Minibinder design against Rhodococcus opacus adenine phosphoribosyltransferase

The target is adenine phosphoribosyltransferase from Rhodococcus opacus, a purine salvage enzyme. The site runs from a hydrophobic patch at its Phe21, Pro22 and Phe28 to a loop carrying Glu101 and Tyr102. Structures and effects on binding are all model predictions, with no assay behind them.

That is the region covered by a 68-residue minibinder.

Target sequence: MTDHSAARDAVTRLTRWADDFPQPGVRFADLTPVFSDADGFRVVVDALAACAPATEVIAAVDARGFLLGGGVARELGSGVVAVRKSGKLPPPVLSQSYTLEYGTATLEIPAGSIGLDGRSVLVVDDVLATGGTLDATARLVESAGARVIGIAVVLEIAALGGRERLGKYPLTSLVTV

Starting binder: SDEEKKKLLSIYLSLEEALKMMKEGKNASLAARYLSIIFPDADDESEYEERFEQLTEKLKDKGVIPVN

Each candidate is built on the working design, the best binder so far, and compared with it. Replacements are always in the binder and are dropped unless stated otherwise.

1. Tyr34Phe and Ile38Glu. Tyr34 packs against target Phe21, Pro22 and Phe28, while Ile38 grazes target Tyr102 and Leu160. The pair sharply lowers predicted affinity, and the model cannot place the binder reliably. A charge beside a leucine may be costly, though neither replacement is tested alone.

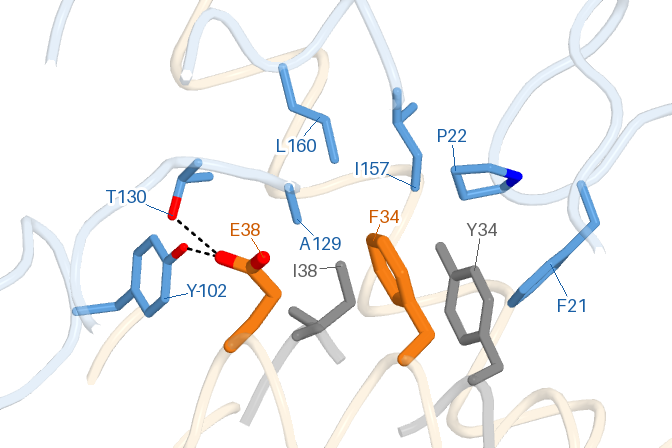
Tyr34Phe and Ile38Glu with target Phe21, Pro22, Tyr102 and Leu160, showing old side chains in gray, new ones in orange and target residues in blue. Throughout, dashed lines are the polar contacts of just the one model drawn; a bond that most other predictions lack is treated as absent in the text.

2. Ala42Asn and Asp43Glu. The Ala42 backbone hydrogen-bonds to target Lys85, and Asp43 forms salt bridges with target Lys85 and Lys88. This variant's computed affinity is far lower, and its position on the target is uncertain. The negative charge survives, so the loop may be sensitive to side-chain size.

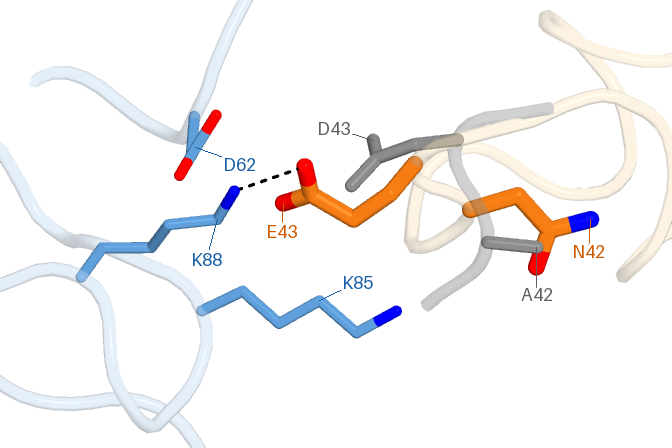
Ala42Asn and Asp43Glu with target Asp62, Lys85 and Lys88.

3. Ile37Tyr and Asp43Asn. Ile37 rests on target Phe28 and Val127, and Asp43 pairs with the two lysines. After these replacements, the binder is expected to bind more loosely. Tyr37 keeps both contacts and adds target Arg64, but Asn43 makes only a hydrogen bond to Lys85, and binder Ala42 loses its bond to that lysine. The missing salt bridges are a plausible cause.

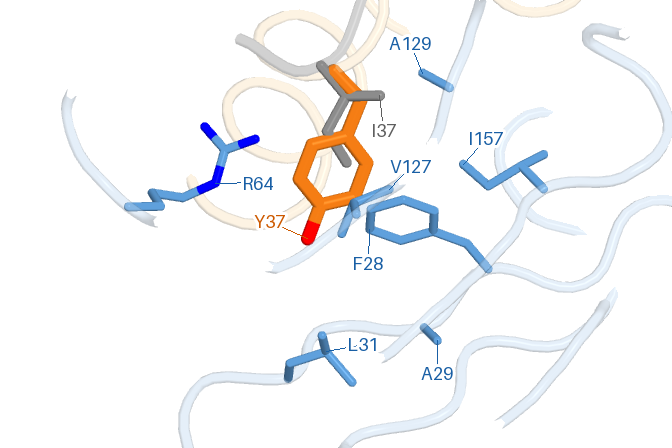
Ile37Tyr with target Phe28, Arg64 and Val127.

4. Ser14Ala and Arg33Asp. Ser14 touches target Pro22 and hydrogen-bonds to target Gln23. Arg33 lies against target Phe28, with a salt bridge to Asp30 and a hydrogen bond to Thr32. The predicted consequence is weakened binding. All three polar links disappear, and Asp33 sits close to target Asp30, where the like charges probably repel.

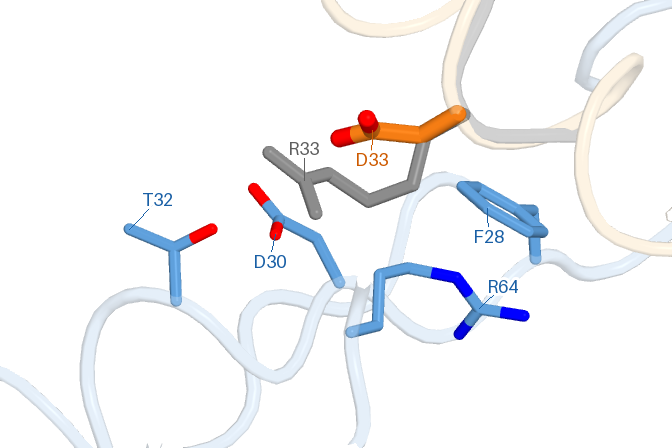
Arg33Asp with target Phe28, Asp30 and Thr32.

5. Ser36Gln and Arg51Phe. Ser36 hydrogen-bonds to target Arg64, and Arg51 leans on target Tyr102. Versus the working design, this variant is predicted to be much the weaker binder. No dependable complex emerges, so contacts cannot show which replacement is responsible.

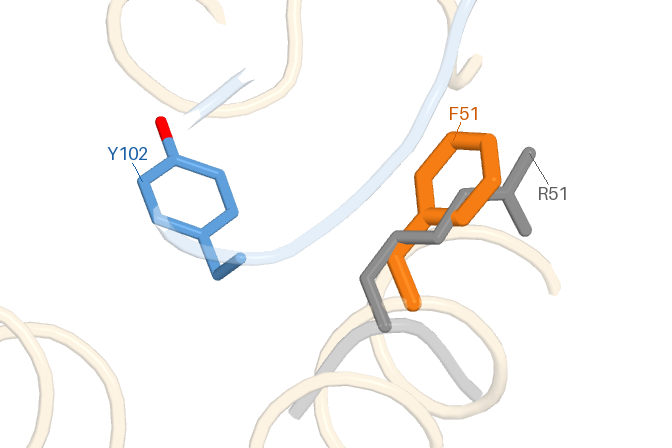
Arg51Phe with target Tyr102.

6. Leu30Glu and Tyr34Phe. Both original residues cover target Phe21 and Phe28, with Leu30 also touching target Asp30 and Tyr34 touching Pro22. The candidate likely ranks far below the working design as a binder, and the model finds no convincing placement. Glutamate may be a poor substitute for leucine between aromatic rings and an acid.

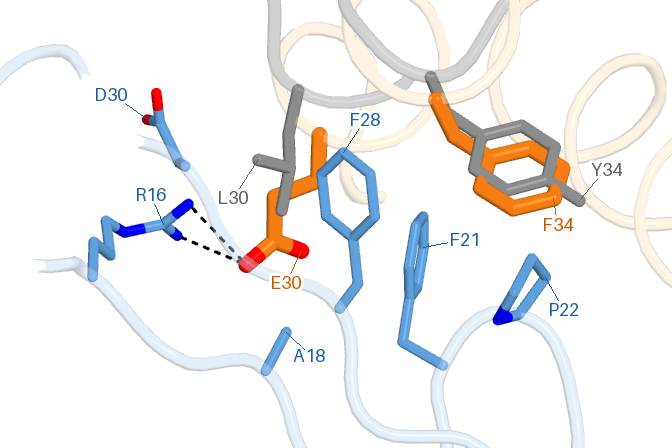
Leu30Glu and Tyr34Phe with target Phe21, Pro22, Phe28 and Asp30.

7. Leu30Glu and Arg33Phe. Both original residues touch target Phe28 and Asp30, and Arg33 also bonds to Asp30 and Thr32. With the working design as the baseline, the pair lowers predicted affinity. Glu30 gains a salt bridge to target Arg16, and Phe33 packs on target Phe28, Ala29, Asp30 and Arg64. These gains apparently do not repay the loss of the leucine, the arginine's polar links and the binder's hydrogen bonds to target Gln23.

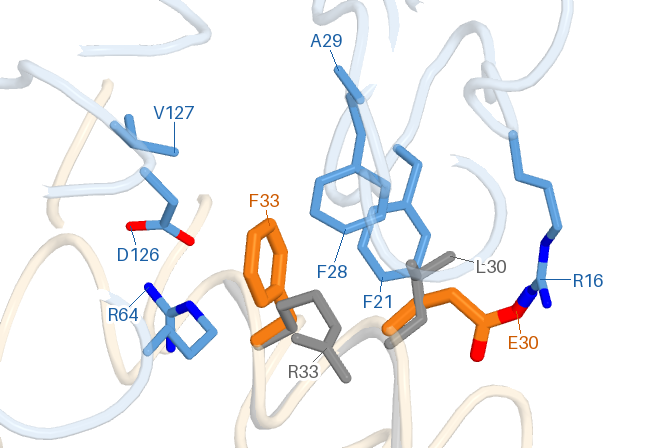
Leu30Glu and Arg33Phe with target Arg16, Phe21, Phe28 and Arg64.

8. Leu30Val and Phe39His. Leu30 sits on the target's Phe21 and Phe28 patch, and Phe39 meets target Tyr102. Computed affinity for this variant is much lower, with no trustworthy bound arrangement. A shorter side chain and a more polar ring could each weaken hydrophobic packing.

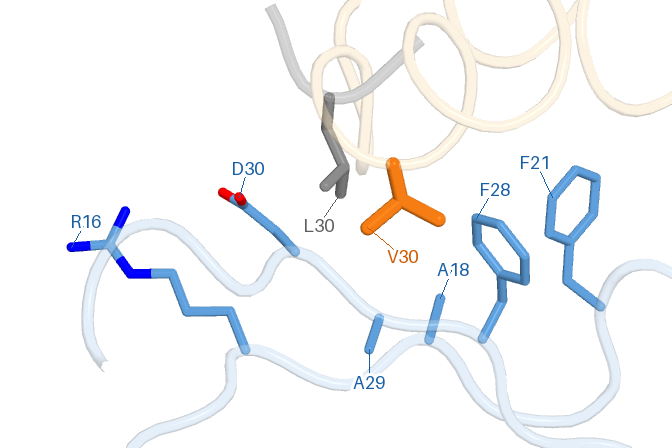
Leu30Val with target Phe21, Phe28 and Asp30.

9. Asn27Thr and Pro40Asp. Asn27 brushes target Arg16 and Phe21. Pro40 packs on target Leu100, and its backbone bonds to target Lys85. After the change, the model expects looser binding. Thr27 has no lasting contact. Asp40 keeps the backbone bond and adds hydrogen bonds to target Tyr98 and Thr133, but leaves Leu100, while binder Ser36 loses target Arg64. Proline's packing and rigidity may be worth more than the new bonds.

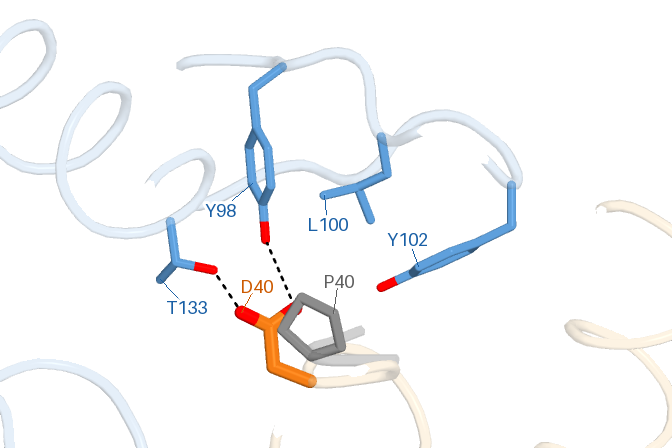
Pro40Asp with target Tyr98, Leu100 and Thr133.

10. Arg33Tyr and Tyr34Phe. Arg33 bonds to target Asp30 and Thr32, and Tyr34 covers target Phe21, Pro22 and Phe28. The predicted consequence is strengthened binding, and both replacements enter the working design. Tyr33 packs on target Phe28, Asp30 and Arg64 and hydrogen-bonds to Asp126, while Phe34 keeps its predecessor's contacts. A ring with a polar tip seems to suit position 33, though credit belongs to the pair. Phe34 is evidently acceptable here, which points toward the glutamates in candidates 1 and 6.

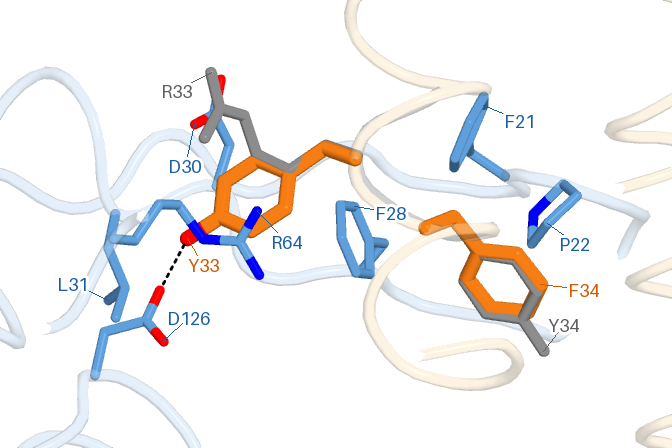
Arg33Tyr and Tyr34Phe with target Phe21, Phe28, Arg64 and Asp126.

11. Asn27Tyr and Leu30Ile. Asn27 lies at the edge of target Arg16 and Phe21, and Leu30 packs on target Phe21, Phe28 and Asp30. Versus the working design, this variant is probably a far weaker binder. Tyr27 finds no stable partner, while Ile30 keeps the leucine's contacts and adds target Ala18. The binder loses a hydrogen bond to target Gln23 and a contact with Pro22, but these small shifts hardly explain so large a drop.

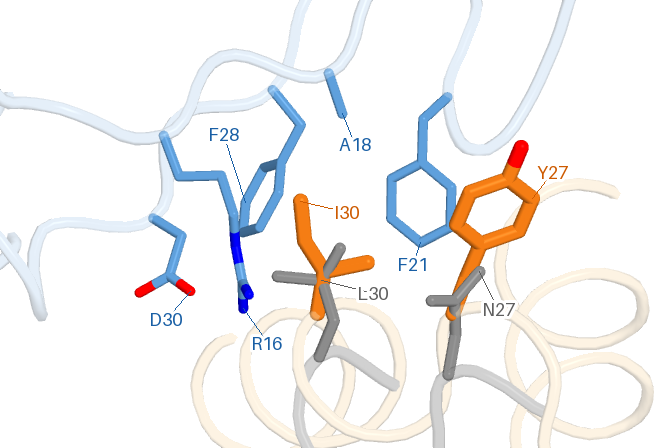
Asn27Tyr and Leu30Ile with target Arg16, Ala18, Phe21 and Phe28.

12. Leu13Lys and Leu30Val. Leu13 only skims target Gln23, and Leu30 sits on the aromatic patch. The candidate likely ranks below the working design as a binder. Lys13 makes no steady contact. Val30 stays on the patch and reaches target Arg16 and Ala18, but binder Glu17, Ala18 and Met21 all lose target Pro22. A side chain branched close to the backbone may shift how the helices sit, which would also fit candidates 8 and 11.

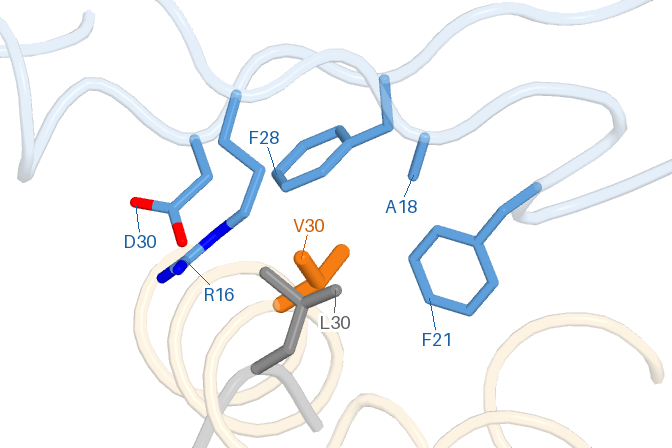
Leu30Val with target Arg16, Ala18, Phe21 and Phe28.

13. Asn27Glu and Ile38Phe. Both original contacts are glancing, Asn27 with target Arg16 and Phe21, and Ile38 with target Tyr102 and Leu160. The pair raises predicted affinity and is carried into the working design. Glu27 forms a salt bridge with Arg16 and Phe38 packs on Leu160, although the binder's hydrogen bonds to target Gln23 are lost. Either or both may help, since each matches its neighbor's chemistry.

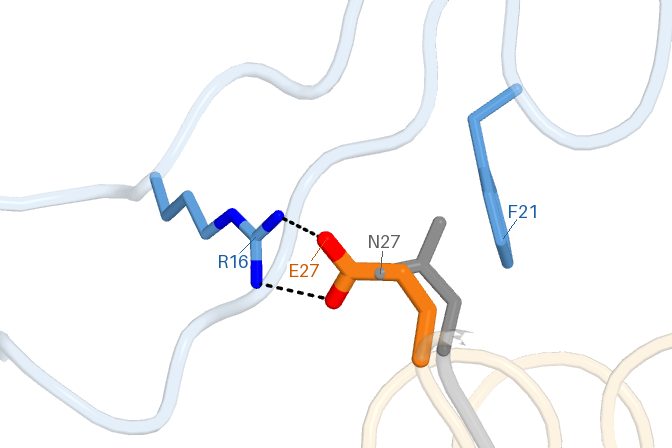
Asn27Glu with target Arg16 and Phe21.

14. Ile37Tyr and Asp43Gln. Ile37 packs on target Phe28 and Val127, and Asp43 bridges target Lys85 and Lys88. This variant's computed affinity is far lower. Tyr37 retains both contacts, but Gln43 hardly reaches Lys88. The bond from binder Ala42 to Lys85 also goes, as does the salt bridge from binder Lys62 to target Glu101. Neutralizing position 43 is again suspect, though candidate 3 shares Tyr37 too.

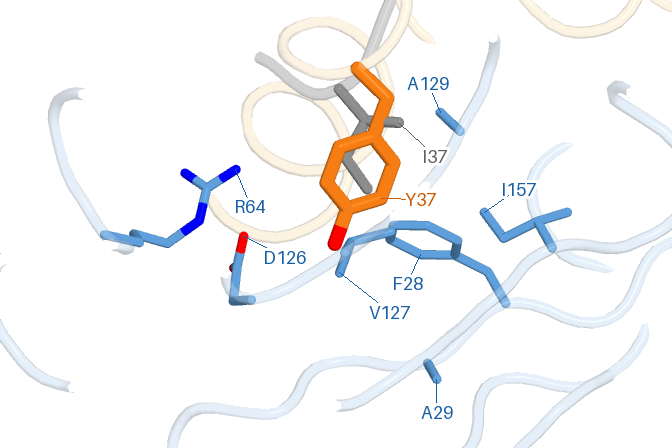
Ile37Tyr with target Phe28, Arg64 and Val127.

15. Tyr33Lys and Lys62Tyr. Tyr33 now contacts target Phe28, Asp30, Leu31 and Arg64 and bonds to Asp126, while Lys62 pairs with target Glu101. After these replacements, the binder is expected to bind much more loosely. Lys33 restores the original arginine's links to Asp30 and Thr32 but gives up Leu31, Arg64 and Asp126. Tyr62 has no consistent contact, and binder Leu55 also loses Glu101, so both sites probably suffer.

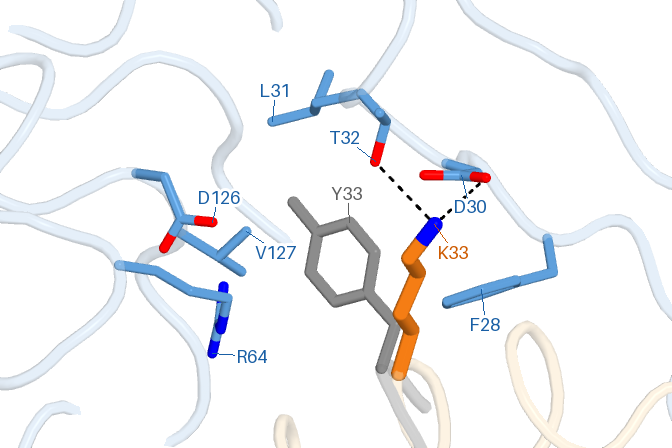
Tyr33Lys with target Asp30, Thr32, Arg64 and Asp126.

16. Ile11Leu and Ser36His. Ile11 grazes target Leu160, and Ser36 hydrogen-bonds to target Arg64. The predicted consequence is greatly weakened binding. Leu11 has no regular partner, His36 only brushes target Asp62, Arg64 and Lys85, and binder Ile37 loses target Val127. Together with glutamine in candidate 5, this suggests little room at position 36.

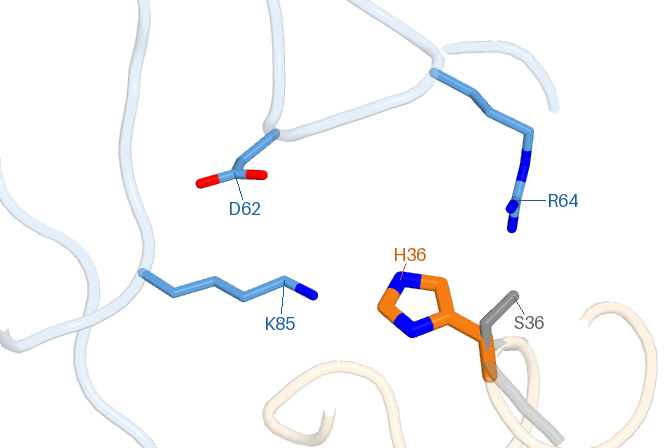
Ser36His with target Asp62, Arg64 and Lys85.

The best design overall is candidate 13, carrying Asn27Glu, Arg33Tyr, Tyr34Phe and Ile38Phe. It is predicted to bind far better than the start, with a confidently modelled interface.

Final binder: SDEEKKKLLSIYLSLEEALKMMKEGKEASLAAYFLSIFFPDADDESEYEERFEQLTEKLKDKGVIPVN

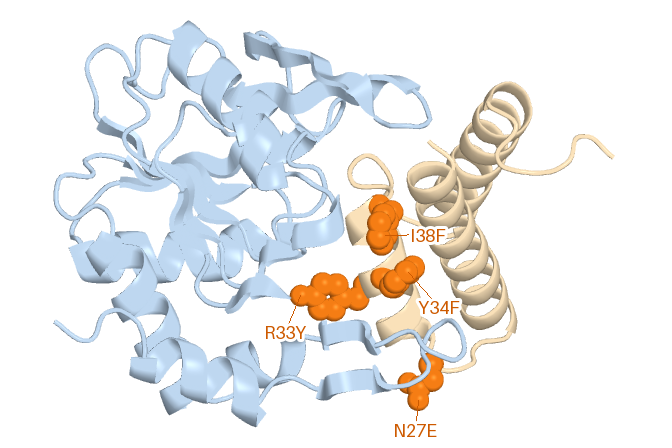
The final complex, with the target in pale blue, the binder in pale orange and side chains that differ from the start as orange spheres.

The predictions favor a hydrophobic center on the binder's second helix: Leu30, Phe34 and Ile37 over target Phe21, Pro22, Phe28 and Val127, with Phe38 against target Leu160. Position 33 does best with tyrosine, which both packs and bonds to target Asp126, and position 36 with a small serine facing target Arg64. In the following loop, binder Phe39 and Pro40 meet target Tyr102 and Leu100. Around this center, the model prefers complementary charges: binder Glu27 for target Arg16, Asp43 for Lys85 and Lys88, and Lys62 for Glu101.

The predictions argue against acids at binder positions 30, 33, 38 and 40, valine or isoleucine at 30, larger side chains at 36 and 37, and replacing Asp43 or Lys62. Every candidate changes two residues, so these preferences for single positions remain inferences.